Q: The target is the gliding motility-associated C-terminal domain-containing protein from Sphingobacteriales.

Target sequence: MTGGIANAFTPNGDGINDYWKIKGIENYTNGTVSVFTRDGRQVYQSKGYAVPFDGTFNGKQLPAGVYYYVIDLKSCNLISGNVTILR

Starting nanobody, numbered sequentially along the chain: QVQLVESGGGLVQAGGSLRLSCAASGNDRPVIAEGWYRQTPGSQRELVATIISNINNPAGNTNYVDSVKGRFTISGDNAKNTVYLQMSSLKPEDTAVYYCNLLVPDLERDNPARYWGQGTQVTVSS

A model of the two together, with the target as the first chain:
């Protein structure tokens, strides 16, 4: 796993770490990024990470806590792990 | 406990077809992702095809490594807890052990749990 996937962010609207950062994802425009709750409900999906994950789902802020991610770069093994929303 | 059992491998001539099956048992959690991987001796296990859960598509989001696009199709049957890989236009380069993989929630850990089958050999002769 590369070291460019942030393990936390603070989506509280202060302009600092309001989006989950994935360094290098911009080189994989066909890749997908998905985020799930700990019980397996998907709360985010995008192609190419064009609209970064900001810790919201259906217009509502997600609770602080640990979420699962799955990143498919289409050229290598599926990357999975966790990311923490801090508020 | 979650168990994955692959079947359907074997010996086939180039240009032929095989259908791999992966039956899952012992899982009562939602499936985040499922897929097929393959490995040749001396190499890392590589992704072949995946289905990733998608809130806007009940069948999920399917993806393939470039070398199999147009030739392989991944599909799932949720009623039978089974994932399939339909392989067509097989090439000698497709020779490998094929593994099923399942990614599910793990409430006792921060990362999702990943499970593998034992693998099924696919051999494509020229």
């Amino acid at each position: 796993m590369t070291g460019g996937i942030a393990n936390a962010f603070t989506p509280n609207g202060d302009g600092i770490n309001d989006y989950w950062k994935i360094k290098g994802i911009e080189n994989y425009t066909n890749g997908t990024v998905s985020v799930f709750t700990r019980d397996g409900r998907q709360v985010y999906q995008s192609k190419g990470y064009a609209v970064p994950f900001d810790g919201t789902f259906n217009g509502k802020q997600l609770p602080a806590g640990v979420y699962y991610y799955v990143i498919d770069l289409k050229s290598c093994n599926l990357i999975s792990g966790n990311v923490t929303i801090l508020r | 406990q979650v168990q994955l059992v692959e079947s359907g491998g074997g010996l086939v001539q180039a240009g032929g077809s095989l259908r791999l099956s992966c039956a899952a048992s012992g899982n009562d959690r939602p499936v985040i992702a499922e897929g097929w991987y393959r490995q040749t001796p001396g190499s890392q296990r590589e992704l072949v095809a995946t289905i990733i859960s998608n809130i806007n598509n009940p069948a999920g989001n399917t993806n393939y490594v470039d070398s199999v696009k147009g030739r392989f199709t991944i599909s799932g049957d949720n009623a039978k807890n089974t994932v399939y890989l339909q392989m067509s236009s097989l090439k000698p380069e497709d020779t490998a052990v094929y593994y099923c993989n399942l990614l599910v929630p793990d409430l006792e850990r921060d990362n999702p749990a990943r499970y593998w089958g034992q693998g099924t050999q696919v051999t494509v002769s020229s």

A: All structures and binding effects here are computer predictions, not measurements.

Q: Would you expect p.Ile55Arg, in CDR2, to destabilise the complex?

A: No, the complex is likely stabilised, and this candidate becomes the parent sequence. Like isoleucine, arginine touches target Phe57 and hydrogen-bonds through its backbone to target Gln42. It trades packing against Gln42 for an extra hydrogen bond to that residue's backbone, which may outweigh the nearby like charge of target Arg41.

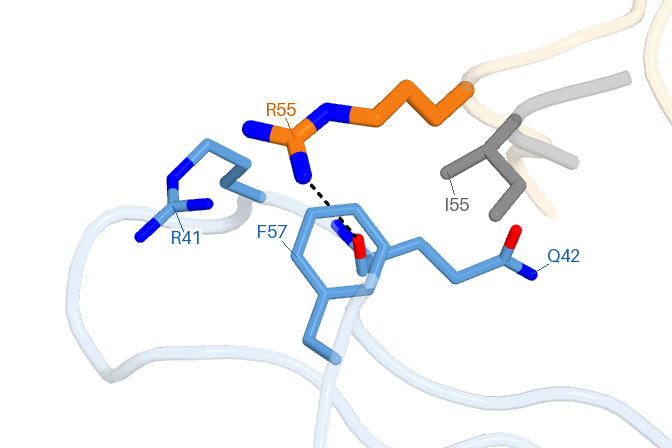
p.Ile55Arg beside target Arg41, Gln42 and Phe57, with the old side chain gray, the new one orange and target residues blue. Each close-up shows one of several predicted models, with close polar atoms joined by dashes; the text follows the consensus of the predictions, so the two can differ.

Q: Does the candidate with p.Pro30Val, p.Asn54Tyr and p.Asp106Phe lose affinity?

A: Yes, predicted affinity is lost, so the parent sequence stays. In the parent, CDR1's Pro30 grazes target Asp39, CDR2's Asn54 hydrogen-bonds to target Gln45, and CDR3's Asp106 makes backbone hydrogen bonds to target Arg38 and Tyr68. Two new aromatic rings might crowd these polar contacts, but the candidate cannot be placed reliably on the target.

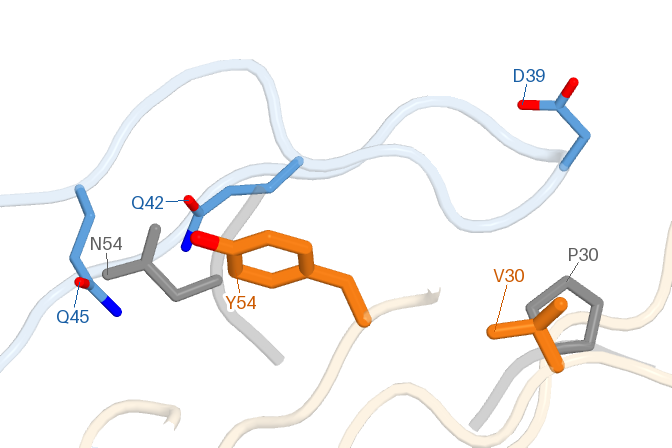
p.Asn54Tyr and p.Pro30Val, overlaid on the parent's pose, near target Asp39, Gln42 and Gln45.

Q: Should p.Thr50Lys with p.Arg109Trp go into the affinity-maturation round?

A: No; the pair seems to undermine predicted binding. Thr50 in CDR2 rests against target Leu78, and Arg109 in CDR3 makes a backbone hydrogen bond to target Arg38. A long, charged lysine may fit poorly beside that leucine, but no dependable pose emerges, and either edit could be responsible.

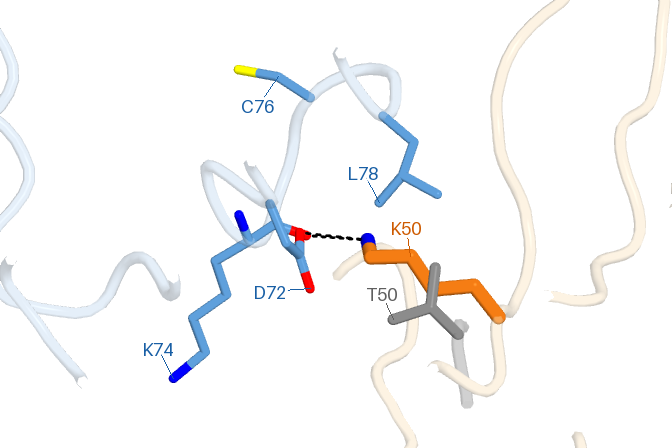
p.Thr50Lys near target Asp72, Lys74, Cys76 and Leu78.

Q: Is complex formation favoured or disfavoured by p.Pro30Phe, p.Arg55Ser and p.Asn111Arg together?

A: Strongly disfavoured in the prediction, with no trustworthy placement. The binder's Pro30 only brushes target Asp39, but Arg55 engages target Gln42 and Phe57, and CDR3's Asn111 touches target Gly81 and hydrogen-bonds to target Asn82. Serine may be too short and arginine too bulky to keep those contacts.

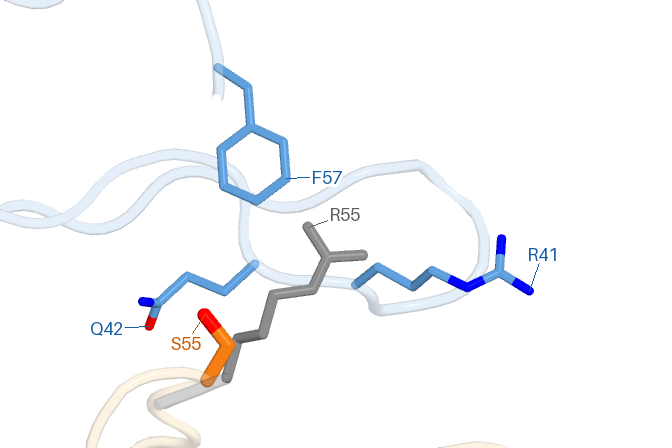
p.Arg55Ser beside target Arg41, Gln42 and Phe57.

Q: With p.Ile52Glu, p.Arg55Asp and p.Glu108Gln, would the binder hold on more firmly?

A: No, far less firmly by prediction, and its position is uncertain. Ile52 in CDR2 lies against target Phe36, Val70, Asp72 and Leu78. Glutamate would bring negative charge to a largely hydrophobic patch beside an aspartate, a plausible penalty. However, the binder also gives up Arg55, while CDR3's Glu108 has only a marginal contact with target Arg38 to lose.

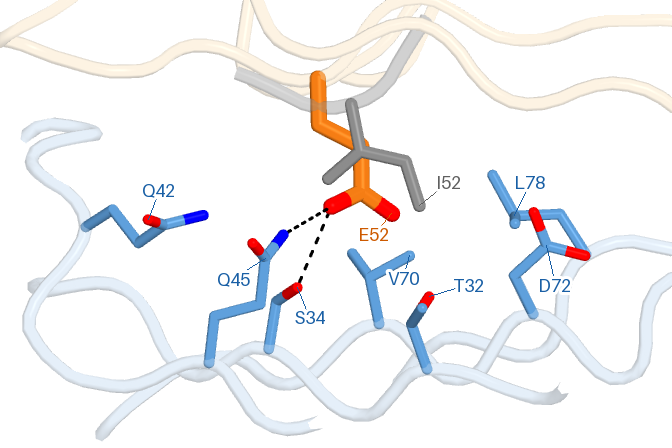
p.Ile52Glu near target Val70, Asp72 and Leu78.

Q: Would you expect p.Ile32Leu with p.Ser53Lys to destabilise the complex?

A: No, it is likely stabilised, and both edits enter the parent sequence. In CDR1, Leu32 keeps isoleucine's contacts with target Phe36 and Tyr68 and adds Gly40. In CDR2, Lys53 keeps serine's contact with target Phe36 and backbone bond to Gln42, and adds a hydrogen bond to the backbone of Gly40. These gains seem to outweigh the loss of Arg55's extra hydrogen bond and of binder Pro105's contact with target Asp39.

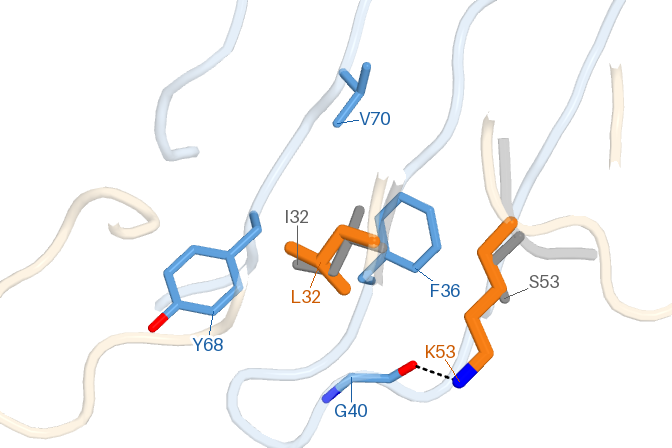
p.Ile32Leu and p.Ser53Lys with target Phe36, Gly40 and Tyr68.

Q: Does the candidate with p.Asn56Asp, p.Pro112Val and p.Arg114Gln lose affinity?

A: No, it gains predicted affinity, and all three are carried forward. Position 56 in CDR2 has no stable contact either way. In CDR3, Val112 keeps proline's contact with target Tyr68 and exchanges Gly81 for Ser80, while Gln114 hydrogen-bonds to Ser80, which arginine only skims. Elsewhere, binder Tyr37 and Thr50 gain hydrogen bonds to the target's Leu78 backbone and Asp72, respectively, as Leu47 and Asp106 lose backbone bonds. The benefit may be spread across the interface.

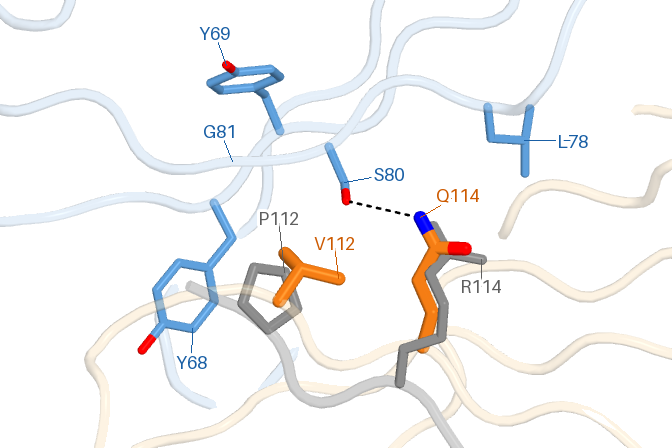
p.Pro112Val and p.Arg114Gln with target Tyr68, Ser80 and Gly81.

Q: Should the reversal p.Val112Pro go into the maturation round?

A: No; it appears to weaken predicted binding, which suggests that valine contributes in its own right. Proline still meets target Tyr68 and Ser80 and adds Gly81, and binder Asp106 recovers backbone bonds. But binder Pro30, Leu103 and Leu107 lose contact with target Gly40, Leu78 and Tyr68, respectively. The rigid ring may shift how CDR3 sits.

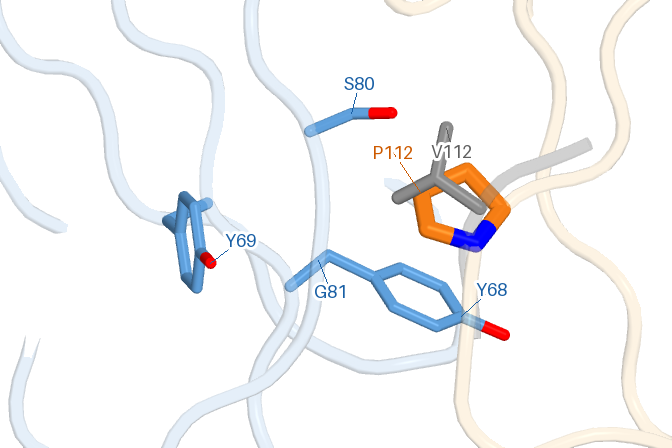
p.Val112Pro against target Tyr68, Ser80 and Gly81.

Q: Is complex formation favoured or disfavoured by p.Arg55Phe?

A: Neither; it is predicted to be about the same, so arginine stays. Phenylalanine retains the backbone bond to target Gln42 and the contact with Phe57, and spreads across target Gln42, Val43, Tyr44 and Gln45. Binder Asn61 loses its hydrogen bond to Gln45, perhaps cancelling the gain. Positive charge appears dispensable here.

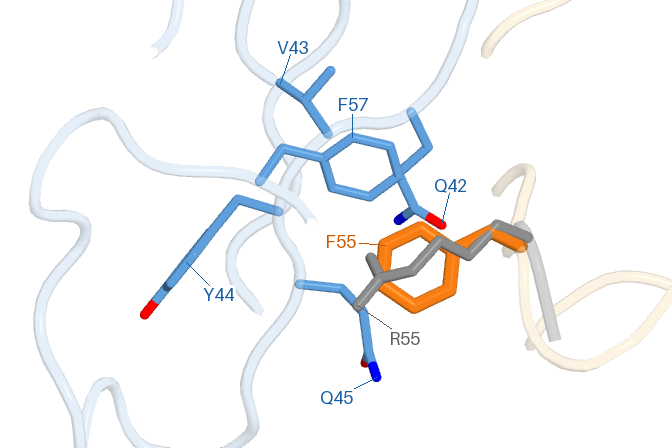
p.Arg55Phe alongside target Gln42, Val43, Tyr44, Gln45 and Phe57.

Q: Would p.Asn111Ser give the binder a firmer hold?

A: No, the predicted hold is looser, and asparagine stays. It sits against target Gly81, whereas the shorter serine only grazes target Tyr68 and Asn82. Neighbouring binder Asp110 also loses its hydrogen bond to Tyr68, gaining a backbone bond to Asn82. Asparagine may help position this stretch of CDR3.

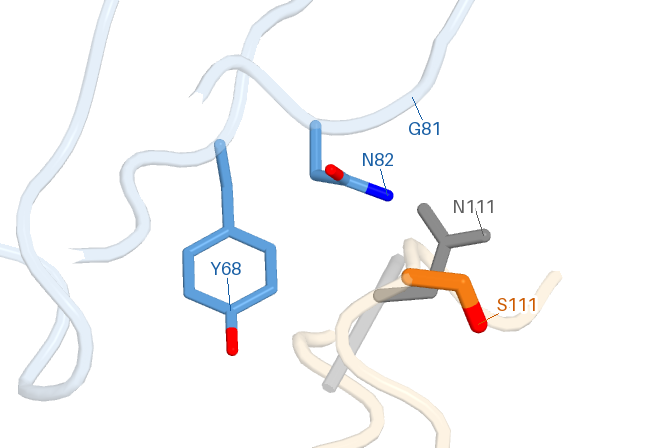
p.Asn111Ser near target Tyr68, Gly81 and Asn82.

Q: Would you expect p.Asp110Phe to destabilise the complex?

A: Yes, it is likely destabilised, so the edit is dropped. This CDR3 aspartate forms a salt bridge with target Arg38, hydrogen-bonds to Tyr68 and touches Val66. Phenylalanine keeps the Val66 contact and gains a backbone bond to target Asn82, but cannot replace the carboxylate's interactions, the probable cost. Binder Gln114 also loses its bond to target Ser80.

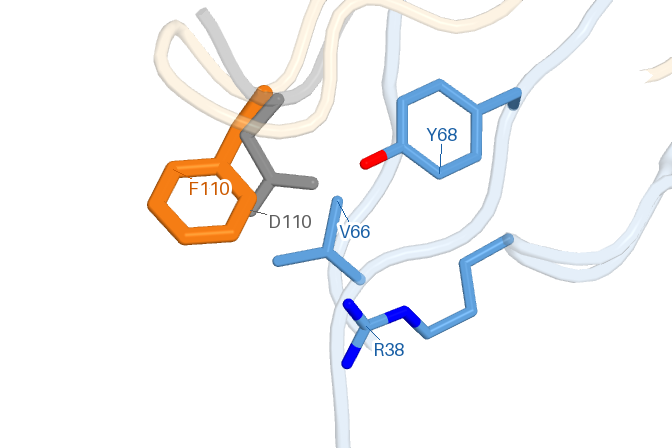
p.Asp110Phe with target Arg38, Val66 and Tyr68.

Q: Does the candidate with p.Ile52Lys and p.Gln114Leu lose affinity?

A: Yes, predicted affinity falls sharply, and the parent sequence stands. The binder's Ile52 rests on target Val70 and Asp72, and Gln114 hydrogen-bonds to target Ser80. Lysine might pair with Asp72 but would bring charge against the valine, and leucine's side chain cannot hydrogen-bond. With no reliable pose, both explanations remain tentative.

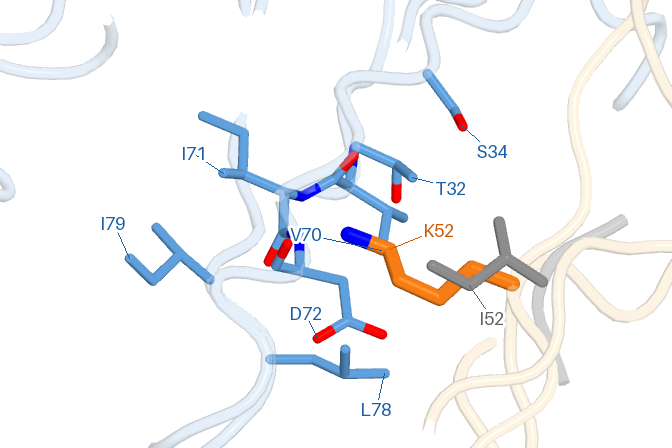
p.Ile52Lys, overlaid on the parent's pose, near target Val70, Asp72 and Leu78.

Q: Should p.Pro105Ser with p.Leu107Tyr go into the maturation round?

A: No; these CDR3 edits seem to reduce predicted binding. Ser105 keeps proline's contact with target Tyr68 and adds a hydrogen bond to the backbone of target Arg38. Tyr107 still meets Arg38 but lacks leucine's contact with Tyr68, and binder Gln114 loses its bond to target Ser80. The new bond apparently does not repay those losses.

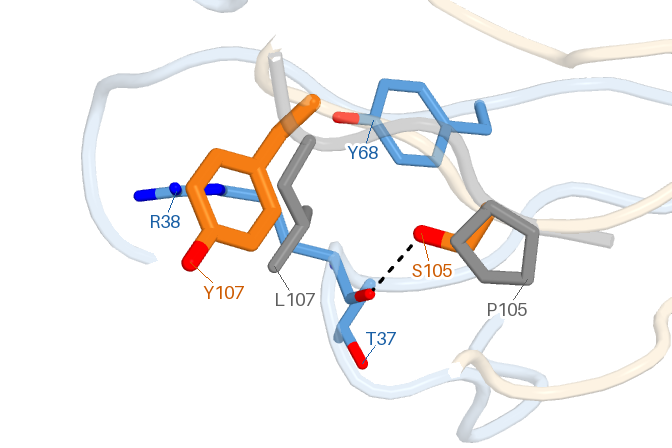
p.Leu107Tyr and p.Pro105Ser beside target Arg38 and Tyr68.

Q: Is complex formation favoured or disfavoured by p.Ile52Thr with p.Asn54Arg?

A: Heavily disfavoured, as modelled. Thr52 gives up isoleucine's contacts with target Val70 and Asp72 and hydrogen-bonds to target Gln45 instead. Arg54 keeps asparagine's bond to Gln45 and also leans against it. Between them, binder Lys53 loses its hold on target Phe36, Gly40 and Gln42, suggesting that one or both edits displace CDR2.

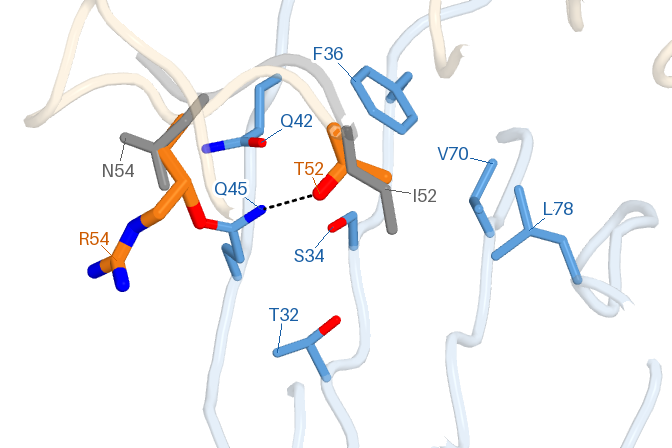
p.Ile52Thr and p.Asn54Arg near target Phe36, Gln42, Gln45 and Val70.

Q: With p.Val31Ile, p.Arg55Phe and p.Val112Pro, would the binder hold on more firmly?

A: No, less firmly by prediction, so none is kept. CDR1 position 31 makes no lasting contact either way. Phe55 again covers target Gln42 through Gln45, and Pro112 adds target Gly81, but binder Tyr37, Asn61 and Leu103 lose interactions with target Leu78, Gln45 and Val70, respectively. Given the single-edit results, proline is the likeliest cause.

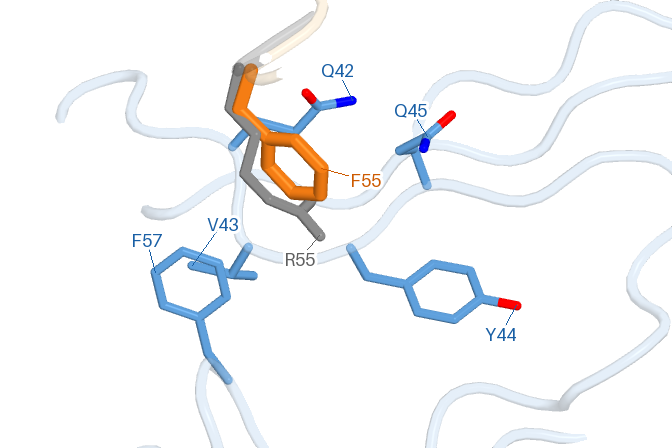
p.Arg55Phe with target Gln42, Val43, Tyr44, Gln45 and Phe57.

Q: Would you expect p.Leu32Arg, p.Asp56Asn and p.Leu103Val to destabilise the complex?

A: Yes, it is likely much less stable, with no credible pose, and the candidate is set aside. The binder's Leu32 touches target Phe36 and Gly40, CDR3's Leu103 touches target Val70 and Leu78, and Asp56 has no regular partner. Charging one leucine position and shortening the other could both spoil hydrophobic packing.

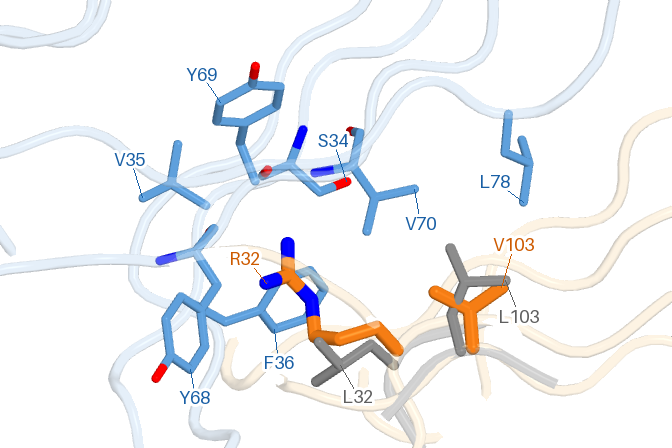
p.Leu32Arg and p.Leu103Val, overlaid on the parent's pose, near target Phe36, Tyr68, Val70 and Leu78.

Q: Which design is best overall?

A: The seventh candidate, carrying p.Ile32Leu, p.Ser53Lys, p.Ile55Arg, p.Asn56Asp, p.Pro112Val and p.Arg114Gln. Its predicted binding is far better than the starting nanobody's, and its interface is modelled with moderate confidence.

Final sequence: QVQLVESGGGLVQAGGSLRLSCAASGNDRPVLAEGWYRQTPGSQRELVATIIKNRDNPAGNTNYVDSVKGRFTISGDNAKNTVYLQMSSLKPEDTAVYYCNLLVPDLERDNVAQYWGQGTQVTVSS

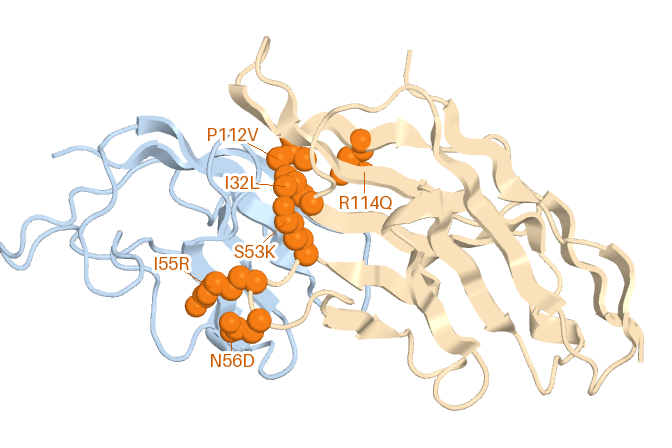
The final complex, target pale blue and binder pale orange, with side chains that differ from the start as orange spheres.

Q: What does this target want from a binder?

A: The predictions favour aliphatic side chains over the target's exposed strands: binder Leu32 at Phe36, Ile52 and Leu103 at Val70, and Leu107 and Val112 at Tyr68. Around them, they favour polar partners: binder Asp110 for target Arg38 and Tyr68, Gln114 for Ser80, Lys53 for the Gly40 backbone, Asn54 for Gln45, and Thr50 and Asn63 for Asp72. Binder position 55 accepts a large side chain, arginine or phenylalanine, against target Phe57.

Single edits argue against binder Phe110, Ser111 and Pro112. Charged or polar residues at binder position 52, and arginine at 32, also look worth avoiding, though that evidence comes only from combined edits.